Mutations in an antibody Fv designed against a Bacillales methyltransferase

The target was a methyltransferase from Bacillales, possibly a single domain of it, with this sequence: MARKISLYVDVPAVGQTLNFLVPGSMKVGNIIDLIVKIIHEEFHGIQAKKRGLMLVDTKNKVILNKNFNCLELDIHDGSNLMLM

The starting Fv, numbered sequentially along each chain, was: VH: DVQLQESGPGLVKPSQSLSLTCSVTGYSNSSDTYYSWIRQFPGNKLEWMGYINGGGGTNFNPSLKSRFSITRDTSKNQFFLKLNSVTTEDTATYYCTRFIIFLPSSLFWGQGTSVTVSS VL: DIQLTQTTSSLSASLGDRVTISCRASQDIYRYLNWYQQKPDGTVKLLIYYASNLKSGVPSRFTASGSGRDYSLAISNLEQEDIATYFCQQFDRYPYTFGGGTKLEIK

The predicted pose of the binder on its target:
């Protein structure tokens, strides 16, 4: 089983920071889609924006490129991100 | 919240098959969702028996060999345990669990159902 | 298969105490470890996931840490409701395995 990367993602639409374990090879765009899908499934009544979302590295204040994965962007275990 | 409830017979005779149902409420299903059976023997030892996921993929503990299977009825939000050729060593409390593989905080356990294998 | 050893099978402590429960894996499990609480009535709940993350709704007096093969759960300011058996479980590789449990009693 491939090792996953632990991400702490602040999701303002839910008002929480959630811990996701995702493959390091998963593109940021797919991570965003995954989080939106999980929010719709697990947090009933939440109206999440489905388009134009981005993941932001809150420590370095950088928008993550959707076409790259965490390994390529040097995003490591325990990184703090925001979905906005 | 997710709620899980096991149901089935509490007593099964040796050499017969054990069948249990886990009913899951509060959710939609996805391929990233994993539905598992765990049993606890007298003396508290816990054993992970295996899973079925939302895409129908399975993985079973080799200790159960070919005796064990899990199936799903997605229309009723249920999944099922079948354990063939039971012996008294299969006496245990059986729990079902559900979680999303990418969100480990989503893990919930059922209440557990006691099963005795006896003549 | 990965063995998880909880060397203390039972322990007794007083209200307000701090206790630590250990779990040692037979090989590196890379923090893929959960802690569960099983109440006397058989109810099981997730306390800690991925070695150190507190499940929502669990009191902050529960903490956990570890890496490699060595993991621990600490409970501070013990309360009556903490009477339970505590299990660690690895999810690094199949089959998933559990520790033998540590029963906590409040004297």
């Amino acid at each position: 089983m491939a090792r996953k990367i632990s991400l702490y993602v602040d999701v303002p639409a839910v008002g929480q920071t959630l811990n996701f374990l995702v493959p390091g090879s998963m593109k940021v765009g797919n991570i965003i889609d995954l989080i939106v899908k999980i929010i719709h499934e697990e947090f009933h009544g939440i109206q999440a924006k489905k388009r134009g979302l981005m993941l932001v590295d809150t420590k370095n204040k950088v928008i993550l490129n959707k076409n790259f994965n965490c390994l390529e962007l040097d995003i490591h275990d325990g990184s703090n991100l925001m979905l906005m | 919240d997710v709620q899980l409830q096991e149901s089935g017979p509490g007593l099964v005779k040796p050499s017969q098959s054990l069948s249990l149902t886990c009913s899951v409420t509060g959710y939609s299903n996805s391929s990233d969702t994993y539905y598992s059976w765990i049993r606890q023997f007298p003396g508290n030892k816990l054993e992970w028996m295996g899973y079925i996921n939302g895409g129908g993929g399975t993985n079973f503990n080799p200790s159960l060999k070919s005796r064990f299977s899990i199936t799903r009825d997605t229309s009723k939000n249920q999944f099922f345990l079948k354990l063939n050729s039971v012996t008294t060593e299969d006496t245990a409390t059986y729990y079902c669990t559900r979680f999303i593989i990418f969100l480990p905080s989503s893990l919930f356990w059922g209440q557990g159902t006691s099963v005795t294998v006896s003549s | 298969d990965i063995q998880l050893t909880q060397t203390t099978s039972s322990l007794s402590a007083s209200l307000g105490d701090r206790v630590t429960i250990s779990c040692r894996a037979s090989q590196d499990i890379y923090r893929y470890l959960n802690w569960y609480q099983q109440k006397p009535d058989g109810t099981v709940k997730l306390l800690i996931y991925y070695a150190s993350n507190l499940k929502s709704g669990v009191p902050s007096r529960f903490t956990a840490s570890g890496s490699g093969r060595d993991y621990s759960l600490a409970i501070s300011n013990l309360e009556q409701e903490d009477i339970a058996t505590y299990f660690c479980q690895q999810f690094d590789r199949y089959p998933y395995t559990f520790g033998g449990g540590t029963k906590l009693e409040i004297k």

All structures and binding effects described here were computed rather than measured.

The first variant combined heavy-chain Y35F and I100Y, which in the model appeared to leave the Fv worse at binding than the starting design. In CDR-H3, I100 had rested against I38 and E42 on a target helix. Tyrosine kept those contacts and also reached target E41 with a hydrogen bond, while heavy-chain position 35 made no lasting target contact before or after. The contacts did not explain the decline, and neither mutation could be blamed alone. Both were dropped.

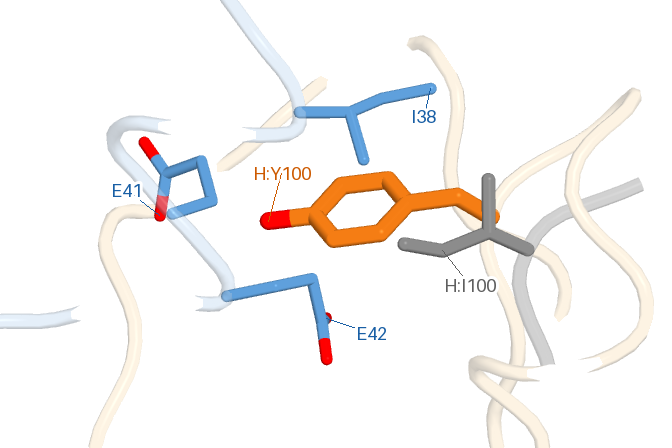
Heavy-chain I100Y, with the old side chain in gray, the new one in orange and target I38, E41 and E42 in blue. Dashes in these pictures mark polar contacts in a single prediction; the text follows the consensus of the predictions, so the two can differ.

The heavy-chain I100N variant's affinity was estimated to be far higher than that of the starting design. Asparagine stayed against target I38 but no longer touched E42, so it may have helped to remove a hydrophobic group from beside that glutamate. Elsewhere, light-chain Y32 met target L21 and light-chain N53 gained a hydrogen bond to target N19, while heavy-chain F102 lost contact with target M26. This variant became the current lead.

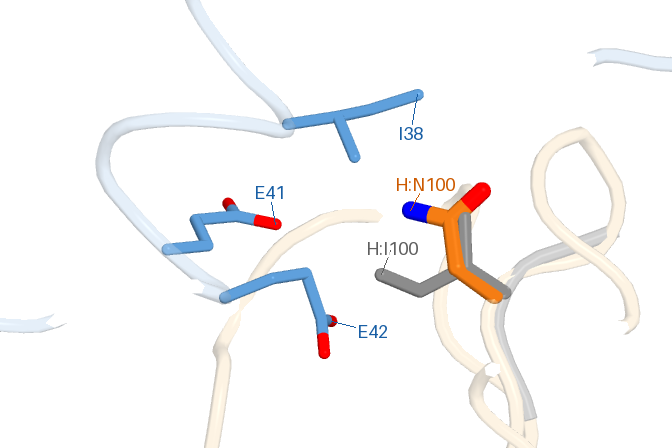
Heavy-chain I100N beside target I38, E41 and E42.

Heavy-chain L103F together with light-chain N53I amounted to a predicted improvement on the current lead. In CDR-H3, leucine had touched target F20 and I38, and phenylalanine extended this to L18, E42 and F43, suggesting that the ring filled a largely hydrophobic patch between strand and helix more completely. In CDR-L2, isoleucine gave up hydrogen bonds to target Y8 and N19 and simply lay against N19, which gained a hydrogen bond from light-chain Y49. Both mutations were carried forward, though this variant could not separate their effects.

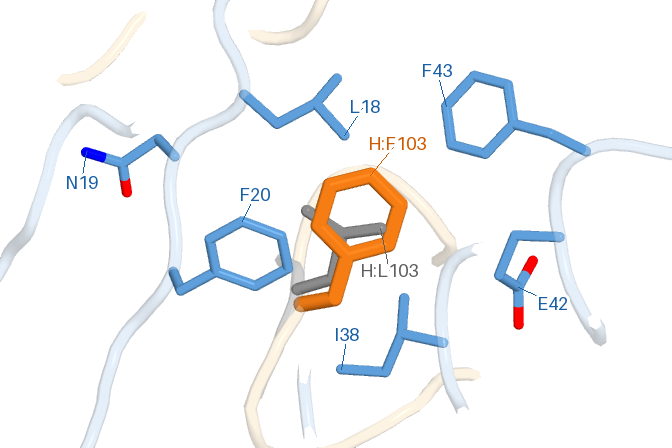
Heavy-chain L103F among target L18, N19, F20, I38, E42 and F43.

Bearing light-chain F91M, the Fv was predicted to bind more strongly than the current lead. The CDR-L3 phenylalanine had leaned on target L21, whereas methionine had no persistent target contact, so the direct contacts did not account for the gain. Heavy-chain F102 regained a contact with target K4, perhaps because the more flexible side chain let neighboring loops settle. The mutation was kept.

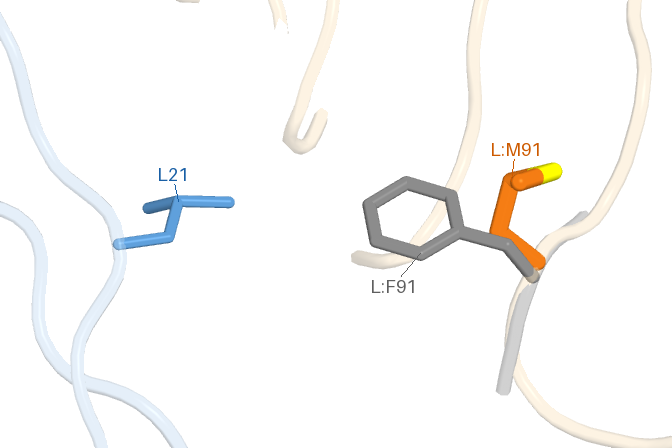
Light-chain F91M next to target L21.

The computed consequence of heavy-chain D32Q was weakened binding. This CDR-H1 aspartate had only grazed target L34 and K37, and glutamine grazed L34 alone. Nearby, heavy-chain S28 lost its hydrogen bond to target E41, and heavy-chain S30 switched its own from target K37 to E41. Removing a negative charge near the lysine may have unsettled the loop's polar contacts. The current lead was retained.

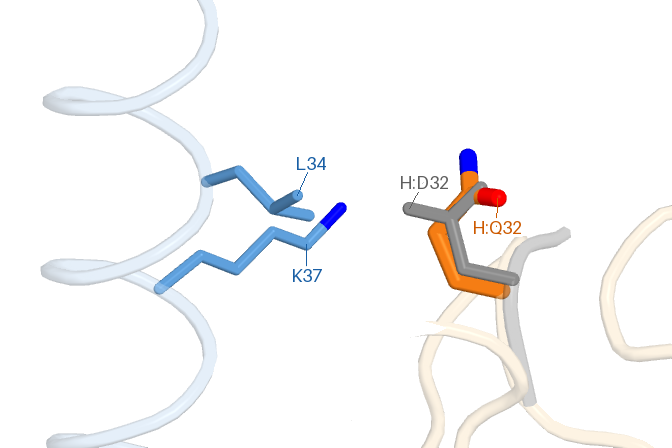
Heavy-chain D32Q with target L34 and K37.

In the model, heavy-chain S28N appeared to leave the Fv no better or worse at binding than the current lead. The serine's hydrogen bond to target E41 gave way to a glancing contact from asparagine, suggesting that this CDR-H1 bond mattered little by itself. The mutation was not adopted.

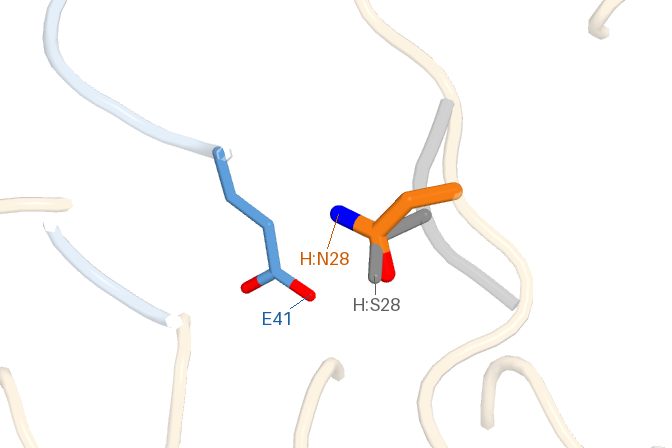
Heavy-chain S28N beside target E41.

The heavy-chain F103Q variant's affinity was estimated to be far lower than that of the current lead. Glutamine still met target F20 and I38 but lost L18, E42 and F43, and its polar amide was probably a poor match for so hydrophobic a surface. Light-chain Y50 also came away from target D77, and light-chain I53 from target N19. A new backbone hydrogen bond between heavy-chain I101 and target K4 evidently did not compensate, and phenylalanine stayed.

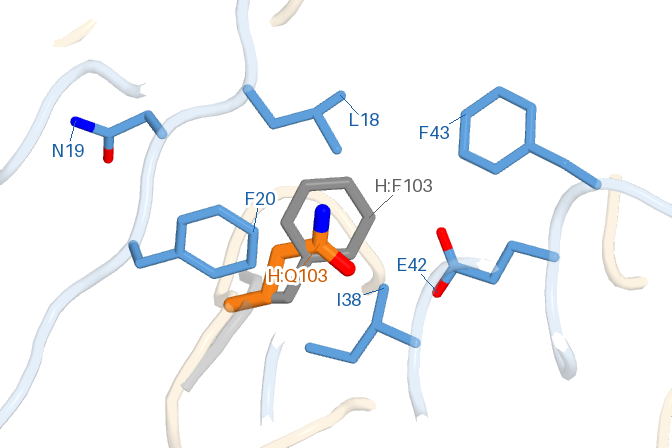
Heavy-chain F103Q among target L18, N19, F20, I38, E42 and F43.

Light-chain D92R was a predicted setback. The CDR-L3 aspartate had lightly brushed target M1 and R3, while arginine found no stable partner. Heavy-chain F102 and light-chain Y32 lost their contacts with target K4, and light-chain Y50 no longer packed against target D77. A positive charge was plausibly unwelcome near the target's basic R3 and K4. The mutation was discarded.

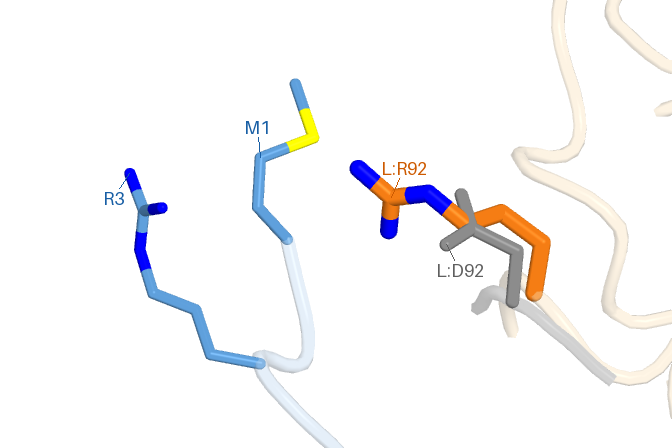
Light-chain D92R with target M1 and R3.

With light-chain Y50E, the Fv was expected to bind less strongly than the current lead. The CDR-L2 tyrosine had lain across target S6, L21 and D77, forming hydrogen bonds to D77 and the K4 backbone. Glutamate kept only the L21 contact. Losing the broad ring and its hydroxyl, and placing an acid near target D77, could each have contributed. Tyrosine was retained.

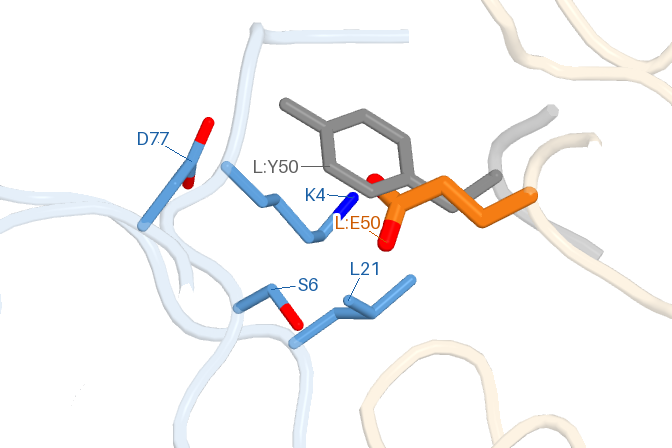
Light-chain Y50E beside target K4, S6, L21 and D77.

The modeled consequence of heavy-chain R98Y was weaker binding. Arginine at the base of CDR-H3 had formed a salt bridge with target E42. Tyrosine still reached that glutamate through a hydrogen bond, but a neutral hydroxyl apparently could not stand in for the charge pairing. The current lead was unchanged.

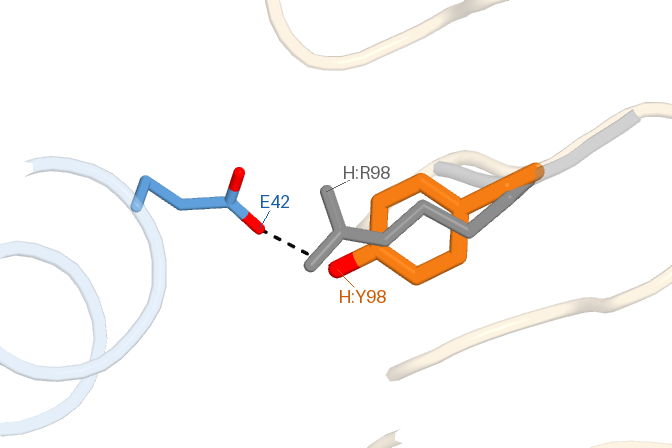
Heavy-chain R98Y next to target E42.

In the model, heavy-chain D32Q combined with heavy-chain F103V appeared to leave the Fv far worse at binding. Valine, hydrophobic but short, reached only target F20 and I38, and the glutamine just skimmed target K37. The heavy chain also loosened along the target helix, where its S30 lost the hydrogen bond to K37, its R98 the salt bridge to E42 and its N100 the contact with I38. D32Q alone had cost less, which suggested that valine added to the damage. Neither mutation was kept.

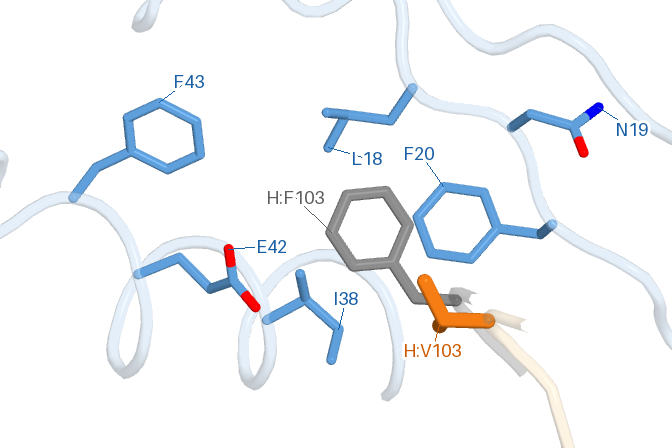
Heavy-chain F103V among target L18, N19, F20, I38, E42 and F43.

The light-chain Y30W variant's affinity was estimated to be close to that of the current lead. Either side chain at this CDR-L1 position lay against target R3. An aromatic face often suits arginine, and the larger ring seemed to add nothing, so tyrosine remained.

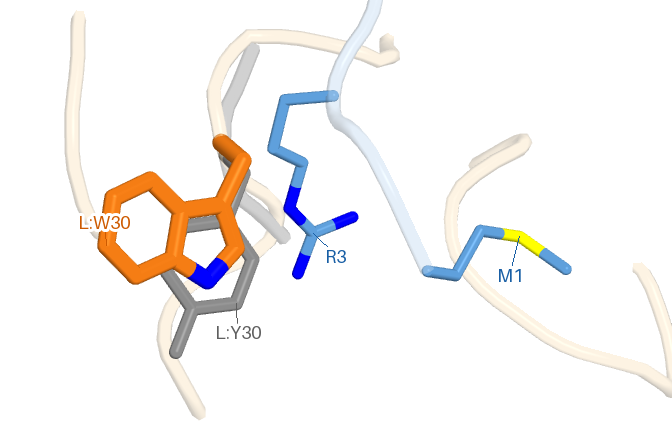
Light-chain Y30W with target M1 and R3.

Heavy-chain F103L, a return to the starting residue, came out as a predicted setback. Leucine held on to target F20 and I38 but gave up L18, E42 and F43, and light-chain Y49 lost its hydrogen bond to target N19. Because light-chain I53 remained in place, this variant isolated a benefit of phenylalanine over leucine, probably from its greater reach. The reversion was dropped.

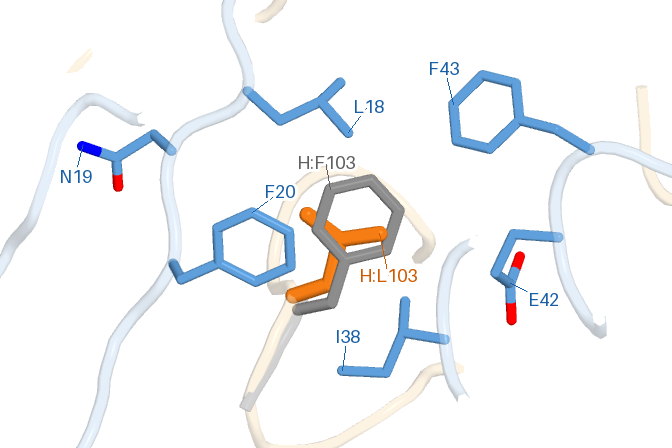
Heavy-chain F103L among target L18, N19, F20, I38, E42 and F43.

Carrying light-chain Y32K, the Fv was predicted to bind less strongly than the current lead. The CDR-L1 tyrosine had made a hydrogen bond to the backbone of target K4, whereas lysine made only marginal contact with target M1. Packing was also lost between heavy-chain F102 and target K4, light-chain Y30 and target R3, and light-chain Y50 and target S6. The tyrosine may have steadied this basic stretch of the target, which lysine could also have repelled. The mutation was not carried forward.

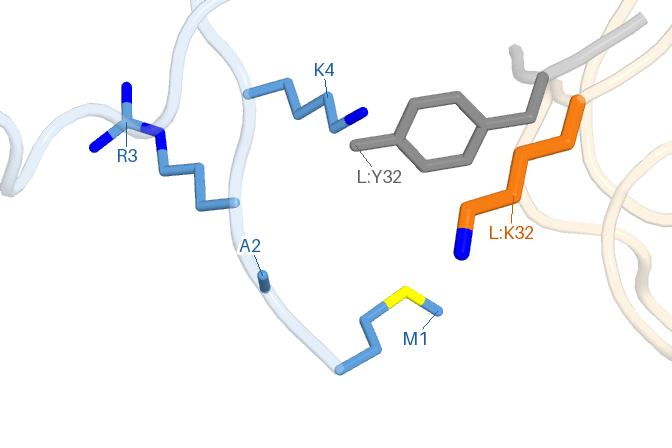
Light-chain Y32K beside target M1, A2, R3 and K4.

The computed consequence of heavy-chain F103S with light-chain Y32N was greatly weakened binding. Serine touched only F20 of the target's hydrophobic patch, and asparagine brushed target R3 and K4 without the tyrosine's backbone hydrogen bond. Heavy-chain F102 also stopped packing against target K4, as did light-chain Y50 against target D77. Both mutations replaced a ring with a small polar group, and their shares of the loss could not be separated. Both were discarded.

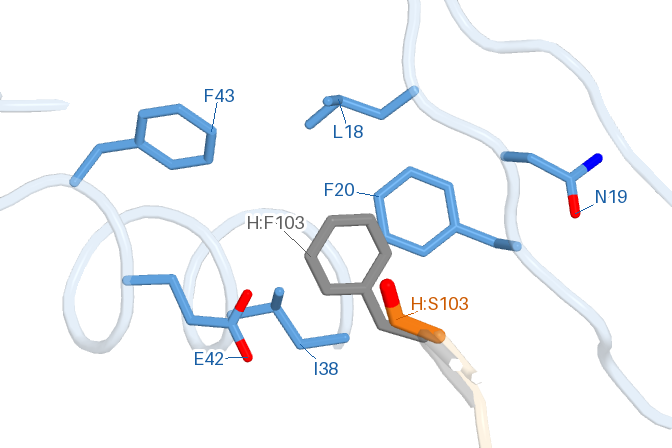
Heavy-chain F103S among target L18, N19, F20, I38, E42 and F43.

The best design overall carried heavy-chain I100N and L103F with light-chain N53I and F91M. It was predicted to bind far better than the starting design, and its interface was modeled with confidence.

Its sequence was: VH: DVQLQESGPGLVKPSQSLSLTCSVTGYSNSSDTYYSWIRQFPGNKLEWMGYINGGGGTNFNPSLKSRFSITRDTSKNQFFLKLNSVTTEDTATYYCTRFNIFFPSSLFWGQGTSVTVSS VL: DIQLTQTTSSLSASLGDRVTISCRASQDIYRYLNWYQQKPDGTVKLLIYYASILKSGVPSRFTASGSGRDYSLAISNLEQEDIATYFCQQMDRYPYTFGGGTKLEIK

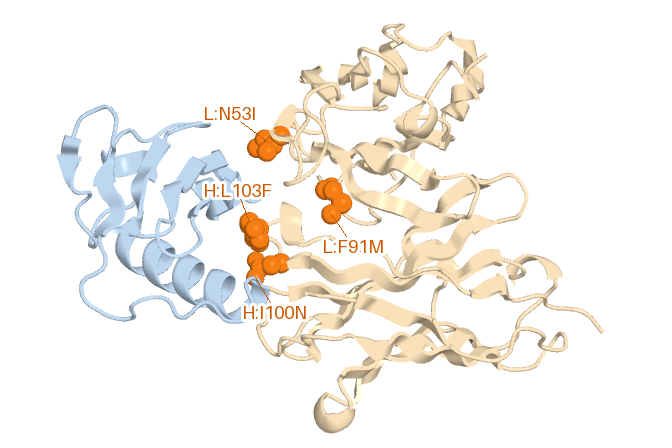
The whole final complex, with the target in pale blue, the Fv in pale orange and the side chains that differ from the start as orange spheres.

Against this target, the predictions favored an interface centered on CDR-H3. Heavy-chain position 103 did best with phenylalanine spanning target L18, F20, I38, E42 and F43. Beside it, heavy-chain F102 touched target K4, P23, M26 and L34 and paired backbone to backbone with L21, against which heavy-chain P104 also rested, though neither position was varied. Along the target helix, the favored heavy-chain residues were polar: arginine at 98 to pair with E42, asparagine rather than isoleucine at 100 beside I38, and aspartate rather than glutamine at 32 near K37.

On the light chain, the predictions favored tyrosines at 32 and 50 for hydrogen bonds to the target K4 backbone, with Y50 also engaging target D77. Light-chain position 30 accepted tyrosine or tryptophan, and 91 did better with methionine than phenylalanine, while the separate value of I53 remained unknown. The changes to avoid, by these predictions, were a smaller or polar side chain at heavy-chain 103, loss of the charge at heavy-chain 98, an acid at light-chain 50, and a positive charge at light-chain 32 or 92, near the target's R3 and K4.